Interviewer: The target is a T9SS type A sorting domain-containing protein from Flavobacteriaceae: MYPNPVSNQLIIEAKEEIQKITIYNLLGKDVLAKKQVNKTTTIQTSGLQKGVYIVKMTINGKESISKFIKK

The starting antibody Fv, numbered sequentially along each chain, is: VH: EVQLVESGGGLVQPGGSLRLSCAASGFNVEDDVVHWVRQAPGKGLEWVASIFALYEKTSYADSVKGRFTISADTSKNTAYLQMNSLRAEDTAVYYCARDDIYFDRSGGFVFVTDYWGQGTLVTVSS VL: DIQMTQSPSSLSASVGDRVTITCRASQSIGNNLAWYQQKPGKAPKLLIYSASSLQSGVPSRFSGSRSGTDFTLTISSLQPEDFATYYCQQNDFKRLRLTFGQGTKVEIK

Modelled complex:
Amino acid sequence: MYPNPVSNQLIIEAKEEIQKITIYNLLGKDVLAKKQVNKTTTIQTSGLQKGVYIVKMTINGKESISKFIKK
Amino acid sequence: EVQLVESGGGLVQPGGSLRLSCAASGFNVEDDVVHWVRQAPGKGLEWVASIFALYEKTSYADSVKGRFTISADTSKNTAYLQMNSLRAEDTAVYYCARDDIYFDRSGGFVFVTDYWGQGTLVTVSS
Amino acid sequence: DIQMTQSPSSLSASVGDRVTITCRASQSIGNNLAWYQQKPGKAPKLLIYSASSLQSGVPSRFSGSRSGTDFTLTISSLQPEDFATYYCQQNDFKRLRLTFGQGTKVEIK
């Protein structure tokens, strides 16, 4: 995932197709969700408030978690 | 890798002042919660103060409120604890520590204090 | 404010014993509880997070459980290196506060 910090766009690259991406704020609320994305996807982040965000991804039925900073 | 290194401890008289430093590497001090936790000789762990600089939030234990100030200098990637009006009961090893986000089995997230420094000793004595 | 009541304050045990340490939260905290081990002169070491999840590199003889506001750390067969002081910790992220239990010193009998 890059860049971090992000301002306008977050790029997510994986070795396999991504089944689901969900982005949460620190209160645990969904701020964005995408399904059935390719190995590479770009997330528009210009509408997000400054803060810390959590990214949950599903690839081959397995979940992973990462964070990014919006500045 | 994540590291936290405390410094600035020493011997100080009651009523005196001391500033502790927590130099961080492997993460930006402004982006994560940083805590100060102290331990008096032979006693348990006591939370002192926390800062989340990105959100401009600080919090203090009642025992230190009004006497201690937590801060961060993003350019030096360092957190500080300014300790004023020191008392004998402030004698302790002072740790800094960082929170990380861990996955909860229920599908949520938890914040876990997983990285600690090795501590710096503050002795308040006549 | 959330209070964590840890018991016992100390215990004596032999190698091979099953050891149980408890923490009670003064109000509901969900699974937001961690267990730490501390040896003299060292920083605390994380054992269990989220009430029952084992931290990487921690031996499987350590386990955690929750029943309501009661949390338990269990060492199924005490080893010589497990003689230490143990703390539970609640992280109240919304208020930016930590709360520790009083600690349990596990000593050799």
């Amino acid at each position: 995932m890059y860049p971090n910090p992000v301002s306008n766009q977050l790029i997510i690259e994986a070795k396999e197709e991504i089944q689901k991406i969900t982005i949460y704020n620190l209160l645990g609320k969904d701020v964005l969700a995408k399904k059935q994305v390719n190995k590479t996807t770009t997330i528009q982040t210009s509408g997000l408030q400054k803060g810390v965000y959590i990214v949950k991804m599903t690839i081959n039925g397995k979940e992973s978690i990462s964070k990014f900073i919006k500045k | 890798e994540v590291q936290l290194v405390e410094s600035g401890g020493g011997l100080v008289q009651p009523g005196g002042s001391l500033r502790l430093s927590c130099a961080a590497s492997g993460f930006n001090v402004e982006d994560d919660v940083v805590h100060w936790v102290r331990q008096a000789p032979g006693k348990g762990l006591e939370w002192v103060a926390s800062i989340f600089a990105l959100y401009e939030k600080t919090s203090y234990a009642d025992s230190v409120k009004g006497r201690f100030t937590i801060s961060a200098d993003t350019s030096k990637n360092t957190a500080y604890l300014q300790m004023n009006s020191l008392r004998a009961e402030d004698t302790a090893v002072y740790y800094c520590a960082r929170d990380d986000i861990y996955f909860d089995r229920s599908g949520g997230f938890v914040f876990v204090t997983d990285y600690w420094g090795q501590g710096t000793l503050v002795t308040v004595s006549s | 404010d959330i209070q964590m009541t840890q018991s016992p304050s100390s215990l004596s045990a032999s190698v091979g014993d099953r050891v149980t340490i408890t923490c009670r939260a003064s109000q509901s905290i969900g699974n937001n509880l961690a267990w730490y081990q501390q040896k003299p002169g060292k920083a605390p070491k994380l054992l269990i997070y989220s009430a029952s999840s084992l931290q990487s590199g921690v031996p499987s003889r350590f386990s955690g459980s929750r029943s309501g506001t009661d949390f338990t750390l269990t060492i199924s067969s005490l080893q010589p290196e497990d003689f230490a002081t143990y703390y539970c910790q609640q992280n109240d992220f919304k208020r930016l506060r930590l709360t520790f239990g009083q600690g349990t010193k596990v000593e050799i009998k």

Designer: All structures and binding effects here are computed predictions, not measurements.

Interviewer: The first mutant is heavy-chain F52V, where the CDR-H2 phenylalanine rests against target L26. What happens?

Designer: It is predicted to weaken binding greatly, and no reliable pose emerges. Valine is probably too short to cover the leucine as an aromatic ring does. The starting design remains our template.

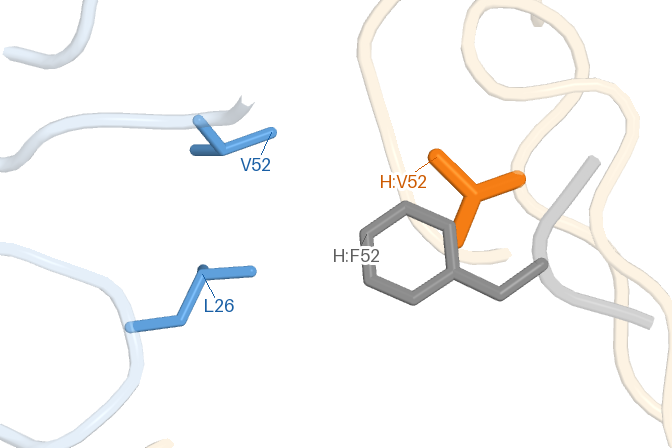
Heavy-chain F52V, with the old side chain gray, the new one orange, and target L26 and V52 blue. Only one of the repeated predictions is pictured each time, with dashes for its possible hydrogen bonds; the discussion ignores those that don't recur across predictions.

Interviewer: What about heavy-chain D31R with L54N? D31 contacts target I69 and forms a salt bridge with K71, while L54 lies against target K50, G51 and I69.

Designer: Together they are predicted to weaken binding severely, leaving the pose uncertain. Arginine may repel the target's lysines, and asparagine may suit the nonpolar contact poorly, but their effects cannot be separated.

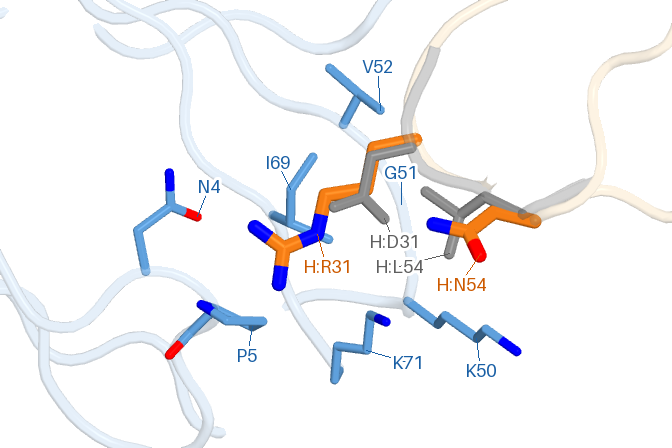
Heavy-chain D31R and L54N overlaid on the template's pose, near target K50, G51, I69 and K71.

Interviewer: Heavy-chain Y55 touches target L26 and G51 and hydrogen-bonds to the V52 backbone. How does Y55H fare?

Designer: Binding is predicted to weaken. There is no dependable pose, but the smaller ring may fall short of that backbone.

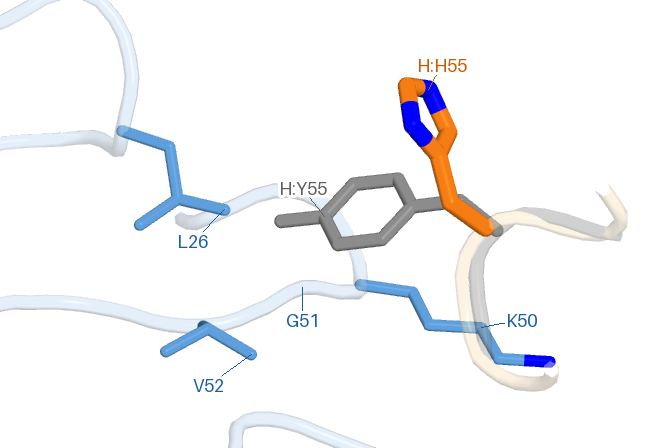
Heavy-chain Y55H overlaid on the template's pose, near target L26, G51 and V52.

Interviewer: Light-chain F93, in CDR-L3, also sits against target L26. What does F93L do?

Designer: Predicted binding is essentially unchanged, so the template keeps phenylalanine. Leucine only grazes target L26, which suggests that close packing from this side matters little.

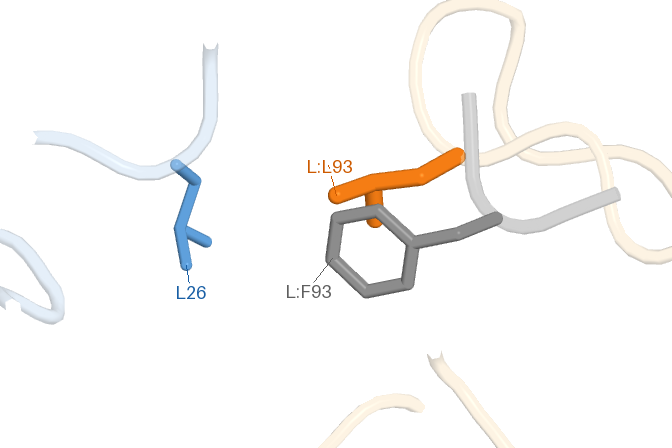
Light-chain F93L beside target L26.

Interviewer: And heavy-chain Y55S, replacing the tyrosine that meets target L26, G51 and V52?

Designer: That substitution is predicted to weaken binding. The complex is poorly defined, but a hydroxyl alone seems insufficient without a ring to extend its reach and supply packing.

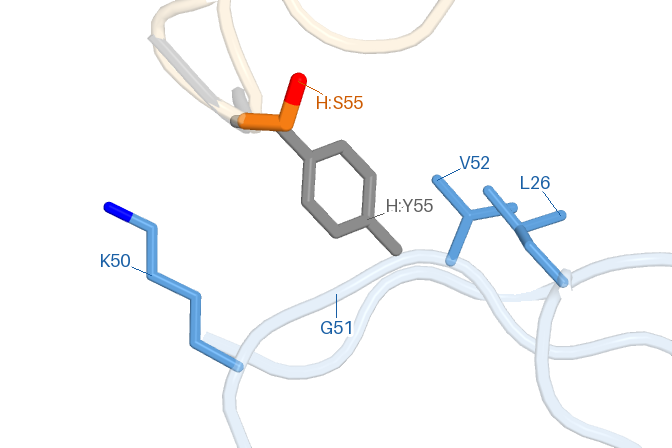
Heavy-chain Y55S overlaid on the template's pose, near target L26, G51 and V52.

Interviewer: Suppose heavy-chain L54A and Y55L come together, changing both residues that lie over target G51?

Designer: This mutant is predicted to weaken binding sharply and has no trustworthy pose. Alanine offers less nonpolar surface, and a leucine side chain cannot hydrogen-bond, so either could contribute.

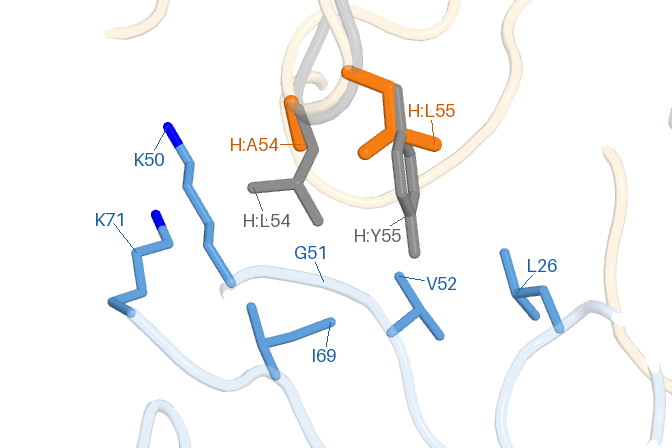
Heavy-chain L54A and Y55L overlaid on the template's pose, near target L26, G51, V52 and I69.

Interviewer: Heavy-chain I101, in CDR-H3, lightly brushes target L26, I54 and K67. What comes of I101M?

Designer: Methionine is predicted to weaken binding, with no clear placement of the antibody. Such light contacts do not readily explain this, though the branched isoleucine may help shape the loop.

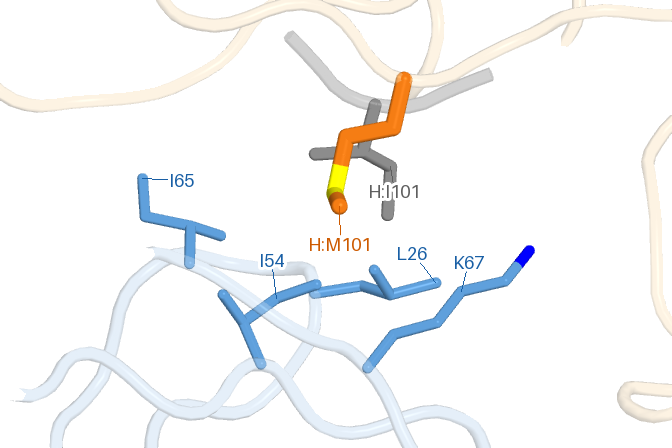
Heavy-chain I101M among target L26, I54, I65 and K67.

Interviewer: And heavy-chain I101D, at that same spot near target L26, I54 and K67?

Designer: Here binding is predicted to weaken greatly, again without a reliable pose. Despite the nearby lysine, taking a carboxylate out of water and placing it among nonpolar side chains is probably costly.

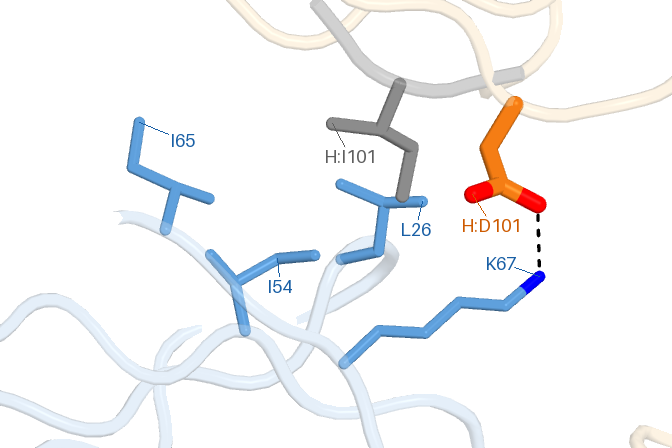
Heavy-chain I101D among target L26, I54, I65 and K67.

Interviewer: Heavy-chain D32 forms a salt bridge with target K67, and heavy-chain F109 leans on target I54. What about D32A plus F109Q?

Designer: The pair is predicted to weaken binding substantially, and the docking becomes uncertain. A charge and a hydrophobic ring disappear at once, so neither can be singled out.

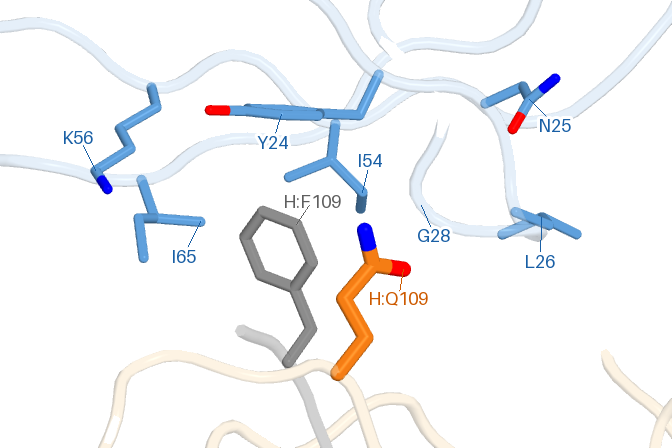
Heavy-chain F109Q near target L26, I54, K56 and I65.

Interviewer: Next is heavy-chain F52W with E56D. F52 contacts target L26, while E56 has no consistent partner on the target. What is the result?

Designer: They are predicted to strengthen binding, and this mutant becomes the template. Heavy-chain W52 keeps the L26 contact, D56 skims target K50, and heavy-chain F103 gains target S66. Meanwhile, heavy-chain D32 loses its salt bridge, and F109 and F111 lose their packing against target I54 and L26, respectively. The broader tryptophan ring may cover the leucine better, but the credit belongs to the pair.

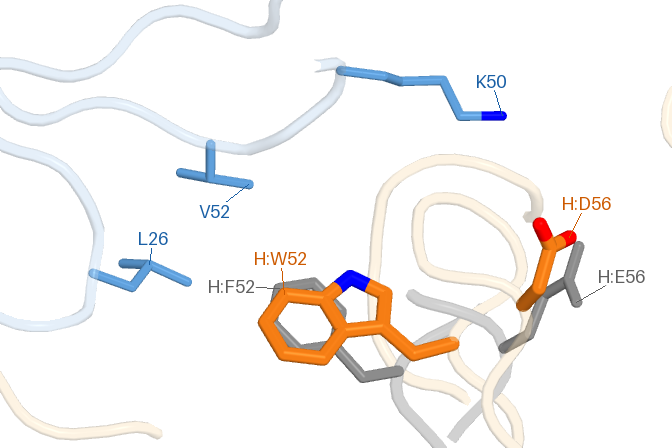
Heavy-chain F52W and E56D with target L26, K50 and V52.

Interviewer: Heavy-chain D32 now makes only glancing contact with target K67. How does D32Y compare?

Designer: It is predicted to strengthen binding and joins the template. Tyrosine itself still only brushes the lysine, but heavy-chain I101 now settles against target K67, and heavy-chain F109 regains target I54. The benefit may be indirect, with the ring supporting CDR-H3.

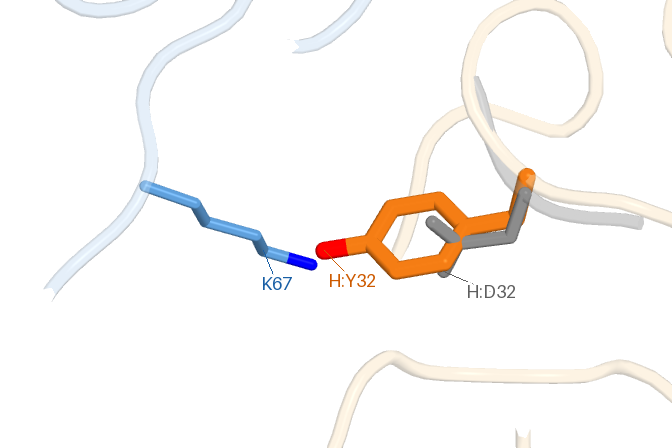
Heavy-chain D32Y beside target K67.

Interviewer: What about heavy-chain L54R with F109Y? In this template, L54 touches target G51 and I69, and F109 touches target L26 and I54.

Designer: Binding is predicted to weaken drastically, with no convincing pose. Arginine brings positive charge toward a lysine-rich surface, and tyrosine adds a hydroxyl at a nonpolar patch. Either or both could be responsible.

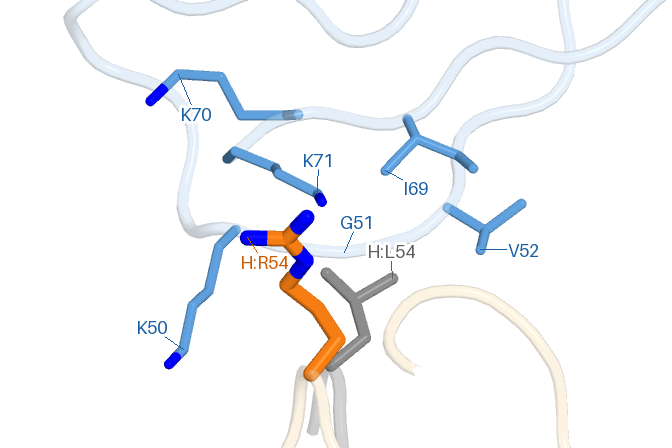
Heavy-chain L54R overlaid on the template's pose, near target K50, G51, I69 and K71.

Interviewer: Heavy-chain D31 still contacts target I69 and pairs with the charge of K71. What does D31Y do?

Designer: This substitution is predicted to strengthen binding, so the template takes it on. Tyrosine lies against target P5, I69 and K71, and heavy-chain L54 regains target K50. The broad ring contact apparently outweighs losing the salt bridges from heavy-chain D31 and E30 to target K71, along with the contact between heavy-chain Y55 and target L26.

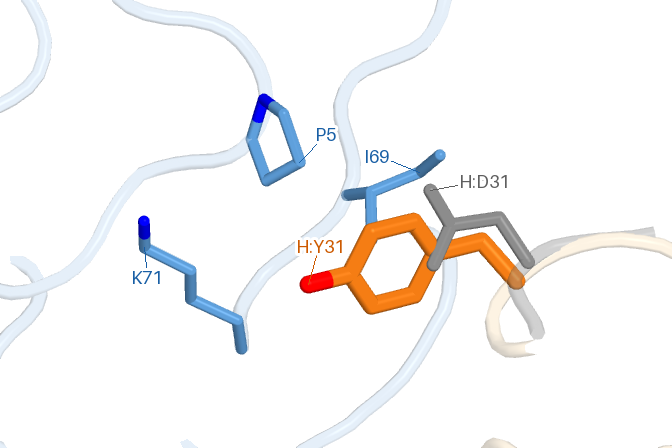
Heavy-chain D31Y with target P5, I69 and K71.

Interviewer: Heavy-chain Y32 sits just within reach of target K67 and I69. What happens with Y32F?

Designer: Binding is predicted to stay about level, and the template retains tyrosine. Phenylalanine still grazes target K67, so the hydroxyl seems dispensable.

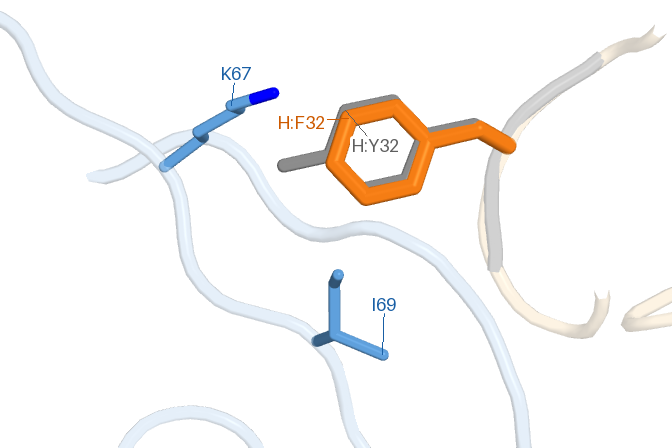
Heavy-chain Y32F beside target K67 and I69.

Interviewer: And heavy-chain Y31I, replacing the ring against target P5, I69 and K71?

Designer: Isoleucine is predicted to weaken binding greatly. The pose shifts, putting it against target K50 and G51, with heavy-chain E30 forming a salt bridge to that lysine. Heavy-chain I101 trades target K67 for I54, heavy-chain L54 leaves target I69, and light-chain F93 leaves target L26. Hydrophobicity alone seems unable to replace the ring's shape and reach.

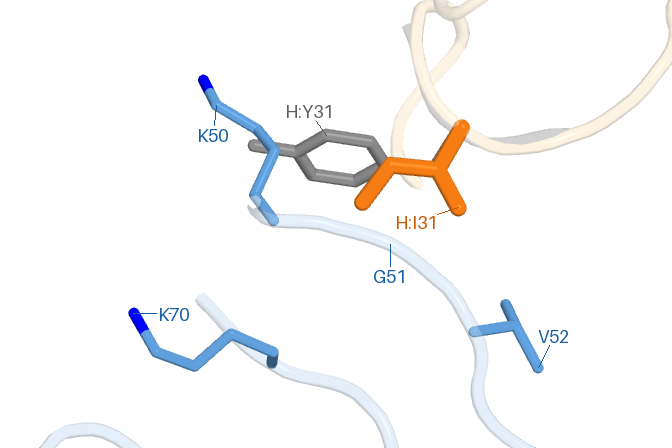
Heavy-chain Y31I, with the template overlaid on the new pose, near target K50, G51, V52 and K70.

Interviewer: How about heavy-chain Y31E, at the same patch of target P5, I69 and K71?

Designer: It is predicted to weaken binding. Glutamate contacts target I69 and K71, and both it and heavy-chain E30 form salt bridges to the lysine, but target P5 is no longer covered. Exposed charge pairs probably repay less here than aromatic packing.

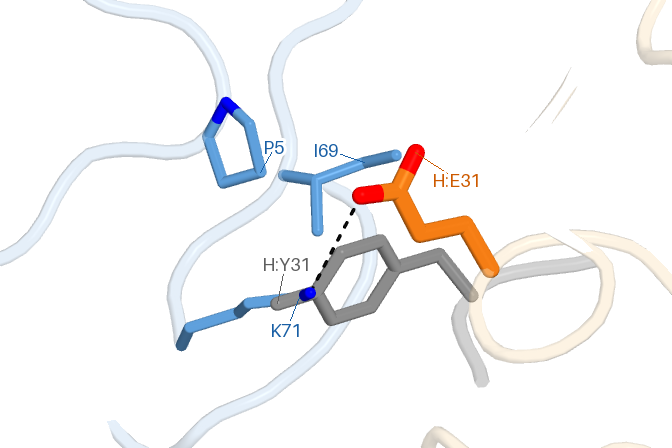
Heavy-chain Y31E with target P5, I69 and K71.

Interviewer: Heavy-chain Y55 still rests on target G51 and hydrogen-bonds to the V52 backbone. What follows from Y55R?

Designer: Binding is predicted to weaken sharply. Arginine keeps target G51 but bonds to the K50 backbone instead. Heavy-chain W52 and F111 gain target V52 and L26, respectively, while heavy-chain G107 loses its backbone hydrogen bond to target K56. The new contacts apparently cannot make up for the original hydrogen-bond arrangement.

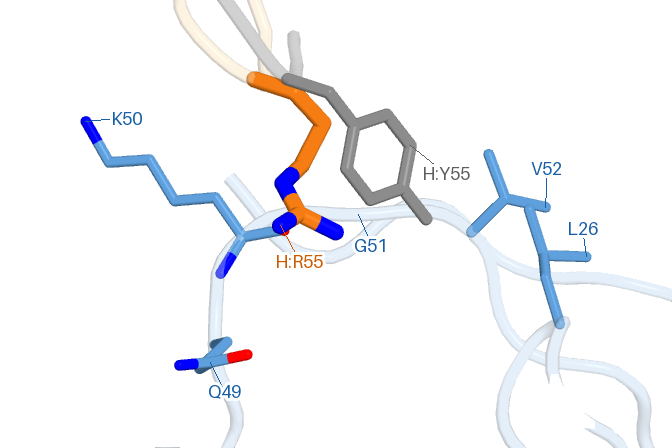
Heavy-chain Y55R near target L26, K50, G51 and V52.

Interviewer: And heavy-chain L54D, where leucine meets target K50, G51 and I69?

Designer: Aspartate is predicted to weaken binding severely, and no reliable pose results. Even with lysines nearby, this position probably needs nonpolar bulk.

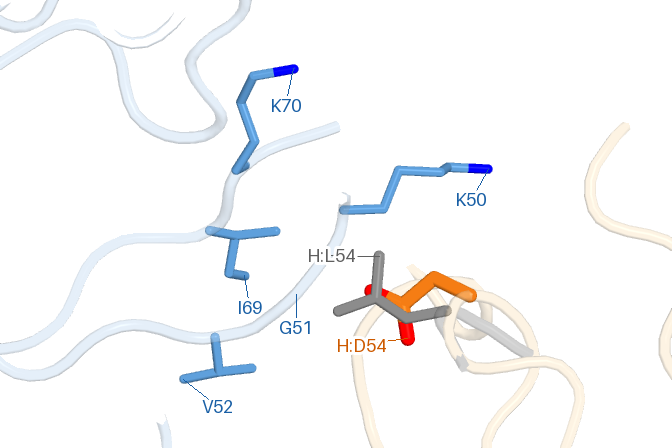
Heavy-chain L54D overlaid on the template's pose, near target K50, G51 and I69.

Interviewer: Which design comes out best overall?

Designer: The template carrying heavy-chain D31Y, D32Y, F52W and E56D. Together these are predicted to strengthen binding greatly over the start, with moderate confidence in the modelled interface. Its sequence is: VH: EVQLVESGGGLVQPGGSLRLSCAASGFNVEYYVVHWVRQAPGKGLEWVASIWALYDKTSYADSVKGRFTISADTSKNTAYLQMNSLRAEDTAVYYCARDDIYFDRSGGFVFVTDYWGQGTLVTVSS VL: DIQMTQSPSSLSASVGDRVTITCRASQSIGNNLAWYQQKPGKAPKLLIYSASSLQSGVPSRFSGSRSGTDFTLTISSLQPEDFATYYCQQNDFKRLRLTFGQGTKVEIK

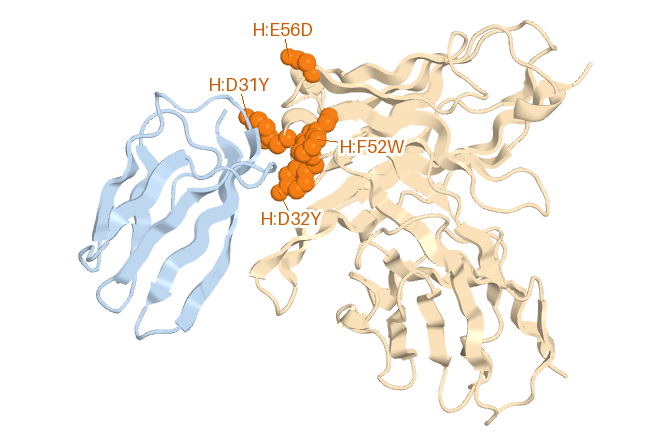
The final complex, with the target pale blue, the binder pale orange, and side chains that differ from the start as orange spheres.

Interviewer: So what does this target want from a binder?

Designer: The predictions favor aromatic and nonpolar packing, despite the target's many lysines. On the heavy chain, that means tyrosine at 31 against target P5, I69 and K71, a large aromatic at 52 on target L26, leucine at 54 across target K50, G51 and I69, and tyrosine at 55 reaching the target's V52 backbone. At heavy-chain 32, tyrosine and phenylalanine serve about equally.

In CDR-H3, they favor isoleucine at 101, against target K67. Heavy-chain F103 and F109 together cover target L26, I54, I65 and S66, heavy-chain D100 forms a salt bridge with target K67, and the heavy-chain G107 backbone bonds to target K56, though no mutant isolates those contributions. Light-chain 93 tolerates leucine.

The predictions argue against shrinking heavy-chain 52, replacing the tyrosines at 31 and 55, or putting aspartate at 54 or 101. A nearby target lysine is not reason enough to trade a well-fitting nonpolar contact for a charge.